Client: How does my starting minibinder sit on its target, a pentapeptide repeat-containing protein from Chitinophaga?

Target: MNLSEFLLHYKKGQRHFIELDLDDHEFHELDLSNAVFEKCYFHSTSWVRSYLQNTRFQNCSLKCADFRNTDLTNAAIQDCLVDRIAFKGASIKNFVFIGNDFYGVTVGQNDFDDNFKDEDWK

Starting design: MKIITEEELEKVFRKIANDIPKADEYTVISDGLGGEPTAKNKYQLIQLIAELYEYFLENGIEFDFEVKDEDGEILYEFDAEKYN

Here is the predicted structure of the unmutated complex.
Amino acid sequence: MNLSEFLLHYKKGQRHFIELDLDDHEFHELDLSNAVFEKCYFHSTSWVRSYLQNTRFQNCSLKCADFRNTDLTNAAIQDCLVDRIAFKGASIKNFVFIGNDFYGVTVGQNDFDDNFKDEDWK
Amino acid sequence: MKIITEEELEKVFRKIANDIPKADEYTVISDGLGGEPTAKNKYQLIQLIAELYEYFLENGIEFDFEVKDEDGEILYEFDAEKYN
Repeated sequence: MNLSEFLLHYKKGQRHFIELDLDDHEFHELDLSNAVFEKCYFHSTSWVRSYLQNTRFQNCSLKCADFRNTDLTNAAIQDCLVDRIAFKGASIKNFVFIGNDFYGVTVGQNDFDDNFKDEDWK
Repeated sequence: MKIITEEELEKVFRKIANDIPKADEYTVISDGLGGEPTAKNKYQLIQLIAELYEYFLENGIEFDFEVKDEDGEILYEFDAEKYN
């Protein structure tokens, strides 16, 4: 499923996406709220200025993913690969960050609150 | 030159995360560097070392470094030739 097909399915009301491979894609300024991404590949993706309210990433690869200035209100990233992930400027009210893998180290909410929330990997 | 695998590098990062003392600032020192880059916490330190690994690999530089705290005390040393 390419980006255009994914966006069409989302527009038609699909919210649960399994095993998408959209590495290197840009999702800038999109409303992708209330989605569930499970076992998806989002390596080097950009979500800059997107709306991801209530969206969950579960068991995904988010290596080198860019969430700067993203609305992550009530969103979750759980059990994901998060090497080089960036969040600077994201809206993070009630954002959940649990069980993630940072270069082989398990990281959670305290690590997000103390460090990752302000990362601008450039 | 010994090439460290990604899996071996992750073991190094787990040692850094779990075993080195907390410091107010970490400084990375290596013969392959023109400067002494710093990190404010262990996660920034891990990411810095991962970036240096990529740079050293691309430039044929042996992956060796030490980490010092703000007082100059050595907190961690890595020597690719000694890694088992």

Consultant: It uses two helices. On helix 1, E10, F13, R14 and A17 cover the target's Y103, G104 and V105, while E6 pairs with target K63. On helix 2, Y43 nestles among target F102, V107, D111, N115 and F116, and I46, Q47 and A50 meet target Y103. Binder E51 and E54 form salt bridges with target R84, and binder N41 and Q44 hydrogen-bond to target N115 and E119, respectively. Every structure, gain, loss and neutral effect here is computed, not measured.

Client: With that as the parent sequence, what do E10W and I46Y do?

Consultant: The mutant ranks lower. W10 keeps the glutamate's contacts with target Y103 and G104. Y46 still touches target F102 but trades Y103 for V105, while binder Y43 loses target V107 and Q44 loses its hydrogen bond. The larger ring may crowd helix 2.

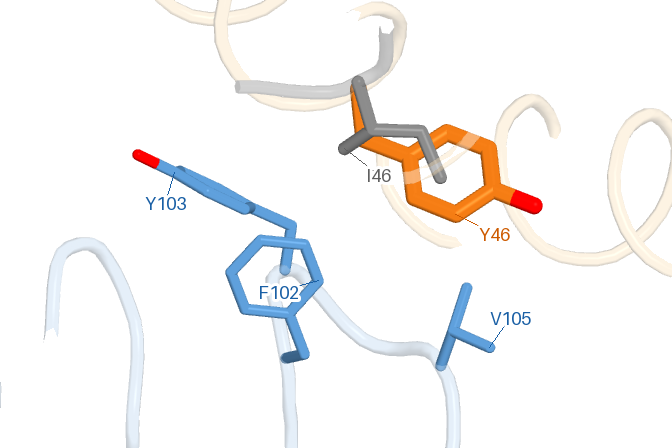
I46Y beside target F102, Y103 and V105, with the old side chain gray, the new one orange and target residues blue. In every panel, a dashed line is a polar contact in that particular model; only those that persist from model to model count as bonds in the text.

Client: What about Y43D with I46Y?

Consultant: That is predicted to be very harmful, and no reliable pose emerges. Aspartate would replace a ring in a largely hydrophobic pocket and put negative charge beside target D111, plausibly adding to any cost of Y46.

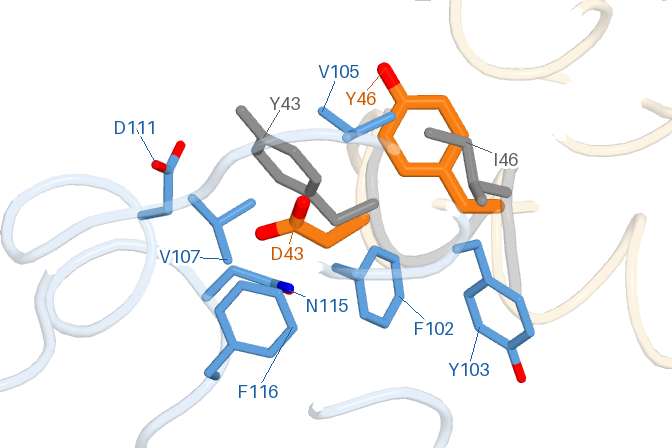
Y43D and I46Y laid onto the earlier pose, near target F102, Y103, D111 and F116.

Client: And F13L with Q47E?

Consultant: It ranks far lower. In the parent sequence, both residues touch target Y103, and Q47 also meets target R84. The mutant cannot be placed with confidence, so contacts do not reveal which mutation is responsible.

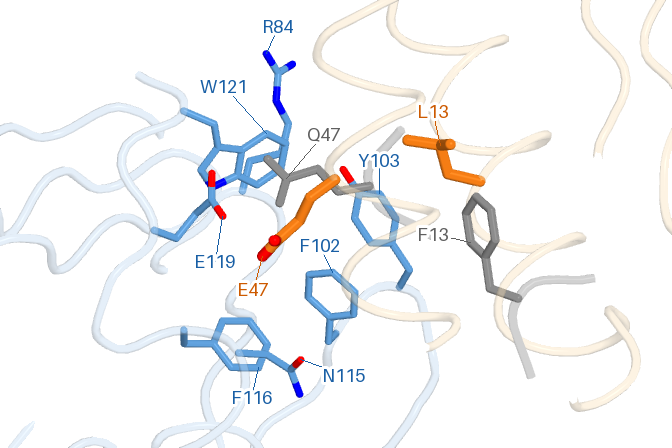
F13L and Q47E with target R84, F102, Y103 and W121.

Client: How do E6L and E10P fare?

Consultant: They are predicted to be harmless, without a gain, so neither is kept. L6 gives up the salt bridge to target K63, and P10 only grazes target Y103 and G104. These early helix 1 contacts seem dispensable.

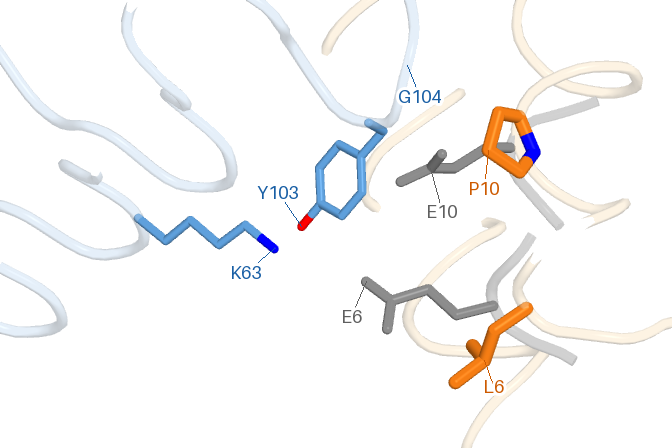
E6L and E10P with target K63, Y103 and G104.

Client: What happens with Y43K and Q47Y?

Consultant: They are predicted to destabilize the complex severely, leaving no trustworthy pose. Lysine probably replaces the ring against target F102 and F116 poorly, since burying a charge is costly. The effect of Y47 cannot be separated out.

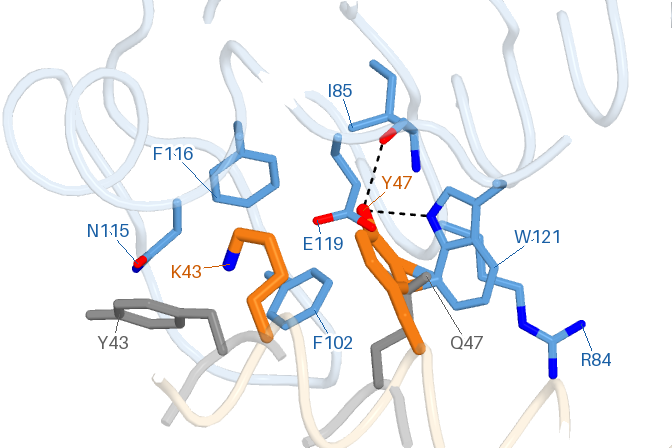
Y43K and Q47Y with target R84, F102, F116 and W121.

Client: What about E10Q with Y43F?

Consultant: This mutant ranks higher and becomes the parent sequence. F43 touches the same pocket residues as tyrosine, without the hydrogen bond to target D111, suggesting that the ring matters more than the hydroxyl. Q10 sheds a negative charge and stays against target Y103 and G104. Either mutation could supply the gain.

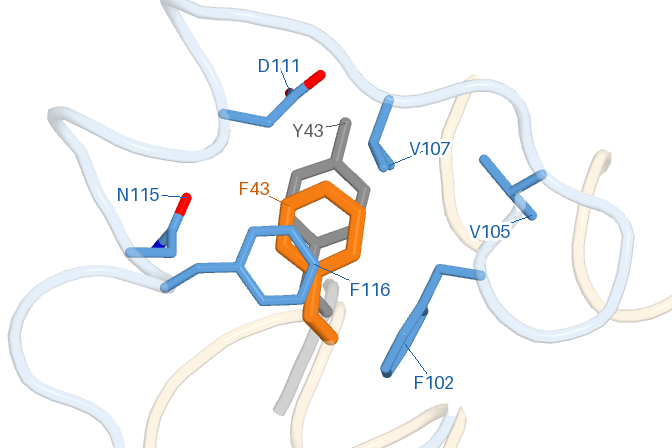
Y43F among target F102, V107, D111, N115 and F116.

Client: And Q47F with I74V?

Consultant: The pair is predicted to be helpful, and both join the parent sequence. Q47 lay against target R84, Y103 and W121; F47 concentrates on R84 and W121, and binder R14 gains packing against target G104. A phenyl ring suits the flat faces of arginine and tryptophan. Binder loop position 74 makes no lasting contact either way, so F47 is the likelier contributor.

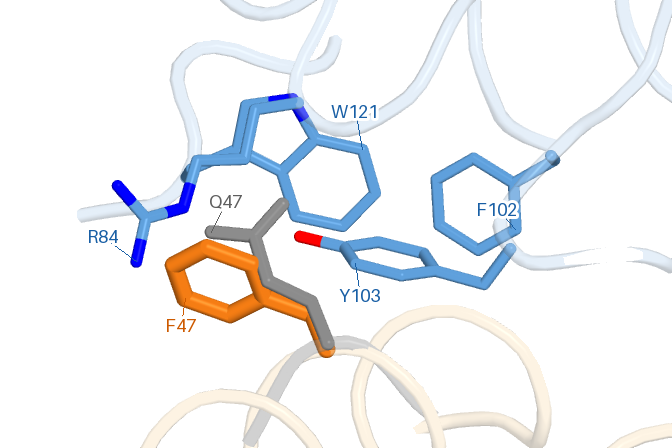
Q47F with target R84, F102, Y103 and W121.

Client: What do F13N and N59Q do?

Consultant: The ranking hardly moves, and the parent sequence stays. N13 exchanges ring packing on target Y103 for a hydrogen bond to its backbone, and binder F47 now touches that tyrosine, which may compensate. Binder position 59, on helix 2, has no steady contact before or after.

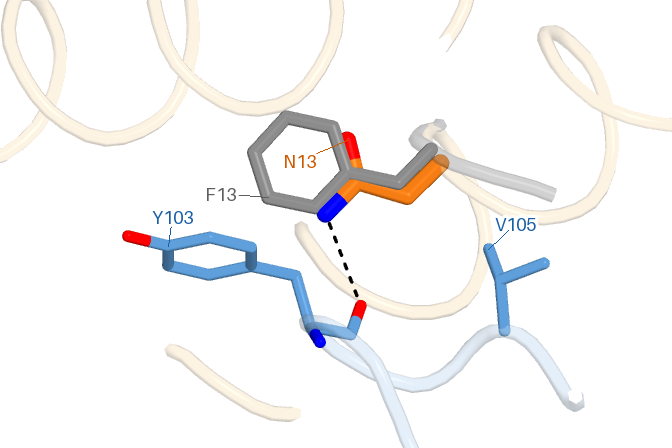
F13N beside target Y103 and V105.

Client: What about Q10E with F47Q?

Consultant: These reversions rank much lower. E10 retains the contacts of Q10, and Q47 reaches target R84, Y103 and W121, while binder R14 loses its packing on target G104. Glutamine touches more residues than phenylalanine did, so the kind of contact may matter more, though the restored charge at 10 could also contribute.

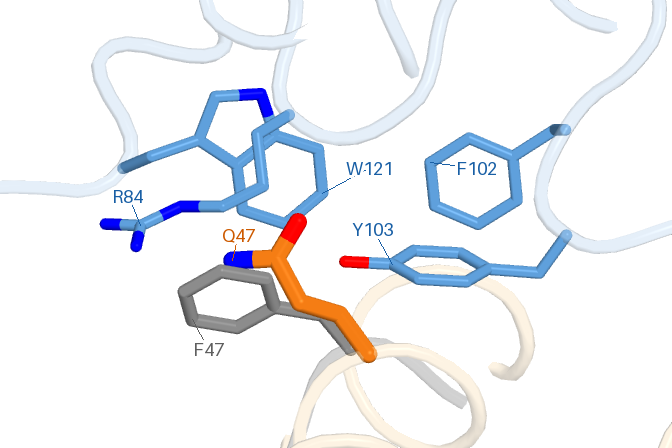
F47Q with target R84, F102, Y103 and W121.

Client: And F13G with N41A?

Consultant: The prediction is strongly harmful, with no dependable pose. Binder loop residue N41 only brushed target N115, whereas F13 rested on target Y103. Glycine removes that side chain and tends to loosen helices, making it the likelier cause.

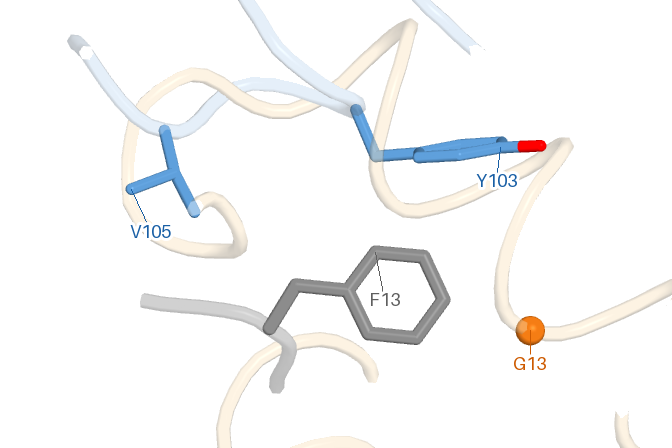
F13G laid onto the earlier pose, beside target Y103 and V105.

Client: How do Q10K and R14K compare?

Consultant: They rank about level with the parent sequence and are not adopted. K10 still lies against target Y103 and G104. K14 keeps touching G104 but loses arginine's hydrogen bond to its backbone, so that bond appears optional.

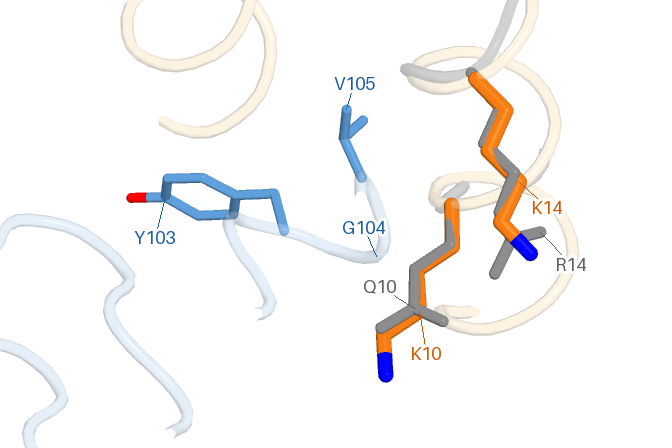
Q10K and R14K with target Y103, G104 and V105.

Client: What about Q44M with I46S?

Consultant: A large destabilization is predicted, and the binder's placement becomes uncertain. Methionine cannot reproduce the Q44 hydrogen bond to target E119, and small, polar serine is unlikely to cover target F102 and Y103 as isoleucine does. Either loss could matter.

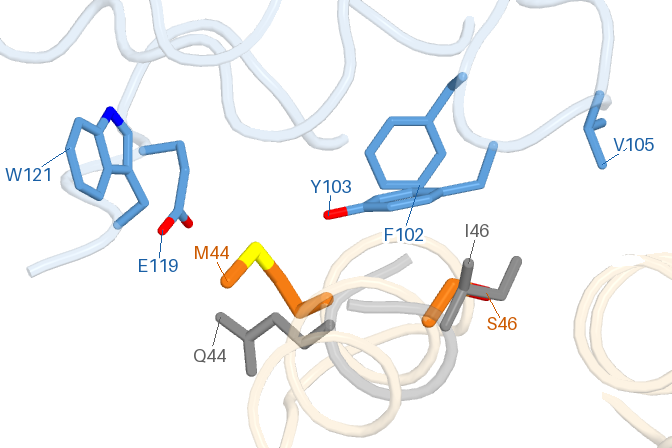
Q44M and I46S with target F102, Y103, E119 and W121.

Client: And F13M with A50L?

Consultant: The mutant ranks far lower. M13 and L50 both retain target Y103, and L50 also reaches target R84, but the binder shifts. Its Q10 leaves target Y103 and G104, and its R14 loses the backbone hydrogen bond and approaches the like-charged target K63. Leucine may be too bulky where alanine allowed a close fit.

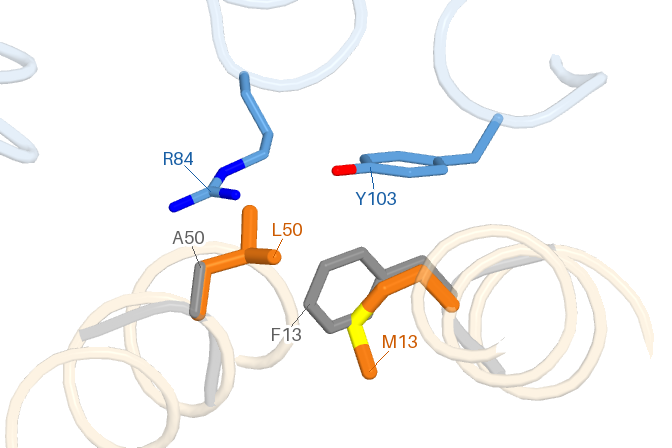
F13M and A50L with target R84 and Y103, the old binder laid onto the new pose.

Client: What do I46V and E51D do?

Consultant: They are predicted to be harmful. Each shortens a helix 2 side chain by one carbon. V46 still meets target F102 and Y103, but D51 loses the salt bridge to target R84. Glutamate's reach probably matters, although valine may also pack less fully.

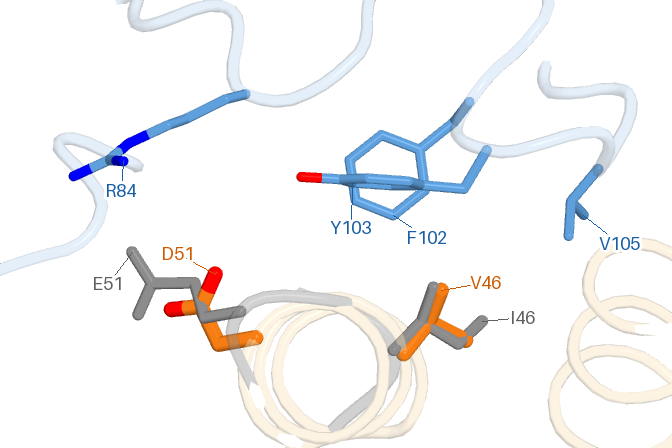
I46V and E51D with target R84, F102 and Y103.

Client: What about R14L with F43R?

Consultant: Together they are predicted to destabilize the complex greatly. L14 loses target G104. R43 abandons the ring's pocket contacts for a salt bridge with target D111 and a hydrogen bond to the target's T106 backbone. The binder moves, separating its A17 from target V105 and its I46 from target F102. The new polar bonds apparently cannot repay the lost packing.

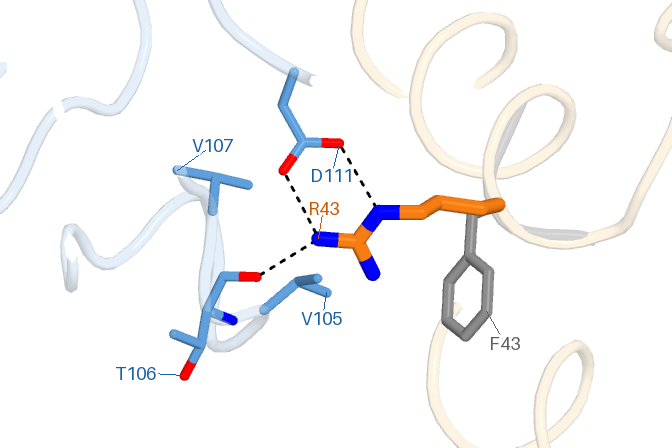
F43R with target T106, V107 and D111, the old binder laid onto the new pose.

Client: And F13N with V67I?

Consultant: This pair is predicted to be harmless, and the parent sequence is unchanged. N13 again swaps packing on target Y103 for a bond to its backbone. Neither residue at binder position 67, on strand 2, steadily touches the target.

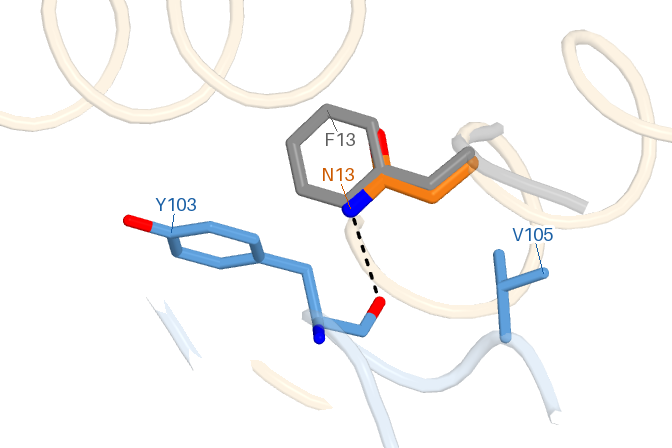
F13N with target Y103 and V105.

Client: How do F13V and E51R fare?

Consultant: They rank much lower. V13 still touches target Y103, but R51 gives up target R84 for a salt bridge with E119, packing on W121 and a bond to the K122 backbone, all on the target. The pose changes, and binder Q10, A17 and Q44 lose contacts. Repulsion from R84 may drive the rearrangement.

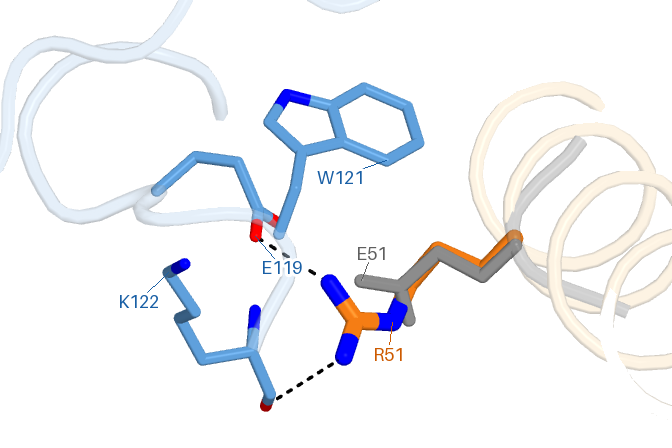
E51R with target E119, W121 and K122, the old binder laid onto the new pose.

Client: What about R14E with F47E?

Consultant: That mutant is predicted to be harmful. E14 loses arginine's hydrogen bond and only skims target G104 and V105. E47 forms a salt bridge with target R84 and touches target Y103 and W121, which seemingly fails to offset losing the ring, the arginine or both.

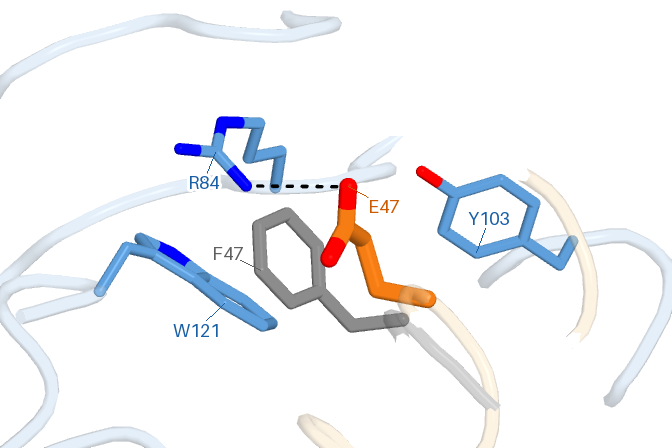
F47E with target R84, Y103 and W121.

Client: And F13N with F47Q?

Consultant: It ranks far lower. N13 bonds to the target's Y103 backbone as before, while Q47 touches target R84 and Y103 but lacks the ring's contact with W121. Since F13N is neutral in two other mutants, losing F47 is the probable cause.

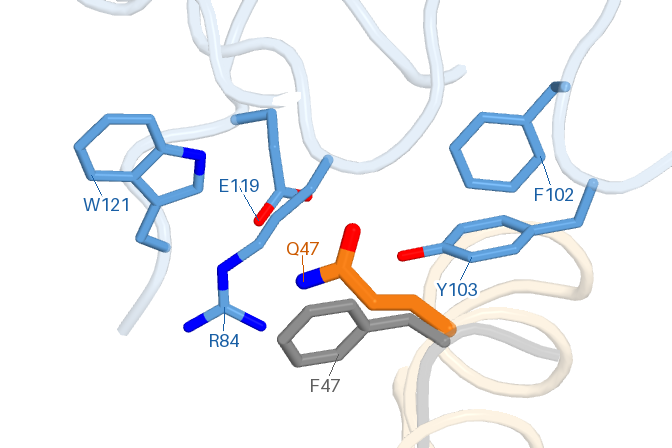
F47Q with target R84, Y103, E119 and W121.

Client: Which design is best overall?

Consultant: The one carrying E10Q, Y43F, Q47F and I74V. It ranks far higher than the start, and its predicted interface is confident.

Final design: MKIITEEELQKVFRKIANDIPKADEYTVISDGLGGEPTAKNKFQLIFLIAELYEYFLENGIEFDFEVKDEDGEVLYEFDAEKYN

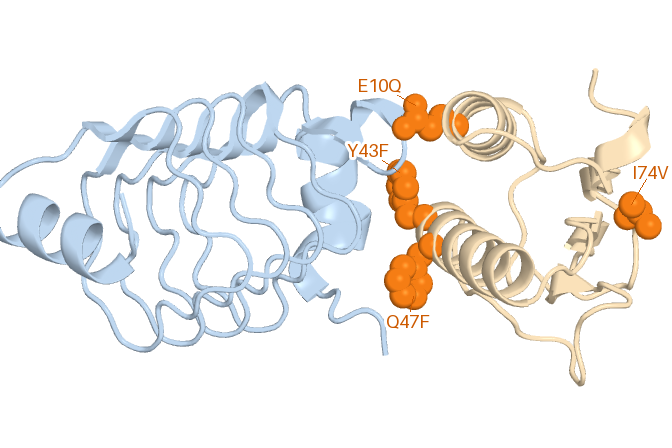
The final complex, target pale blue and binder pale orange, with side chains that differ from the start as orange spheres.

Client: So what does this target want from a binder?

Consultant: The predictions favor a hydrophobic face on helix 2: phenylalanine at 43 in the pocket around target F102, V107 and F116, isoleucine at 46 against target F102 and Y103, and phenylalanine at 47 against target R84 and W121. Around that core, the best design keeps a small A50, glutamates at 51 and 54 that reach target R84, and Q44 bonded to target E119.

Helix 1 looks more tolerant. Position 10 accepts varied side chains, 13 can meet target Y103 with phenylalanine or asparagine, and 14 suits arginine or lysine beside target G104.

The predictions disfavor mutants with charge at 43, glutamine or glutamate replacing F47, a larger or smaller residue at 46, bulk at 50, a shortened or positive side chain at 51, or glycine or an aliphatic residue at 13. Because the mutations come in pairs, each of these single-position preferences remains an inference.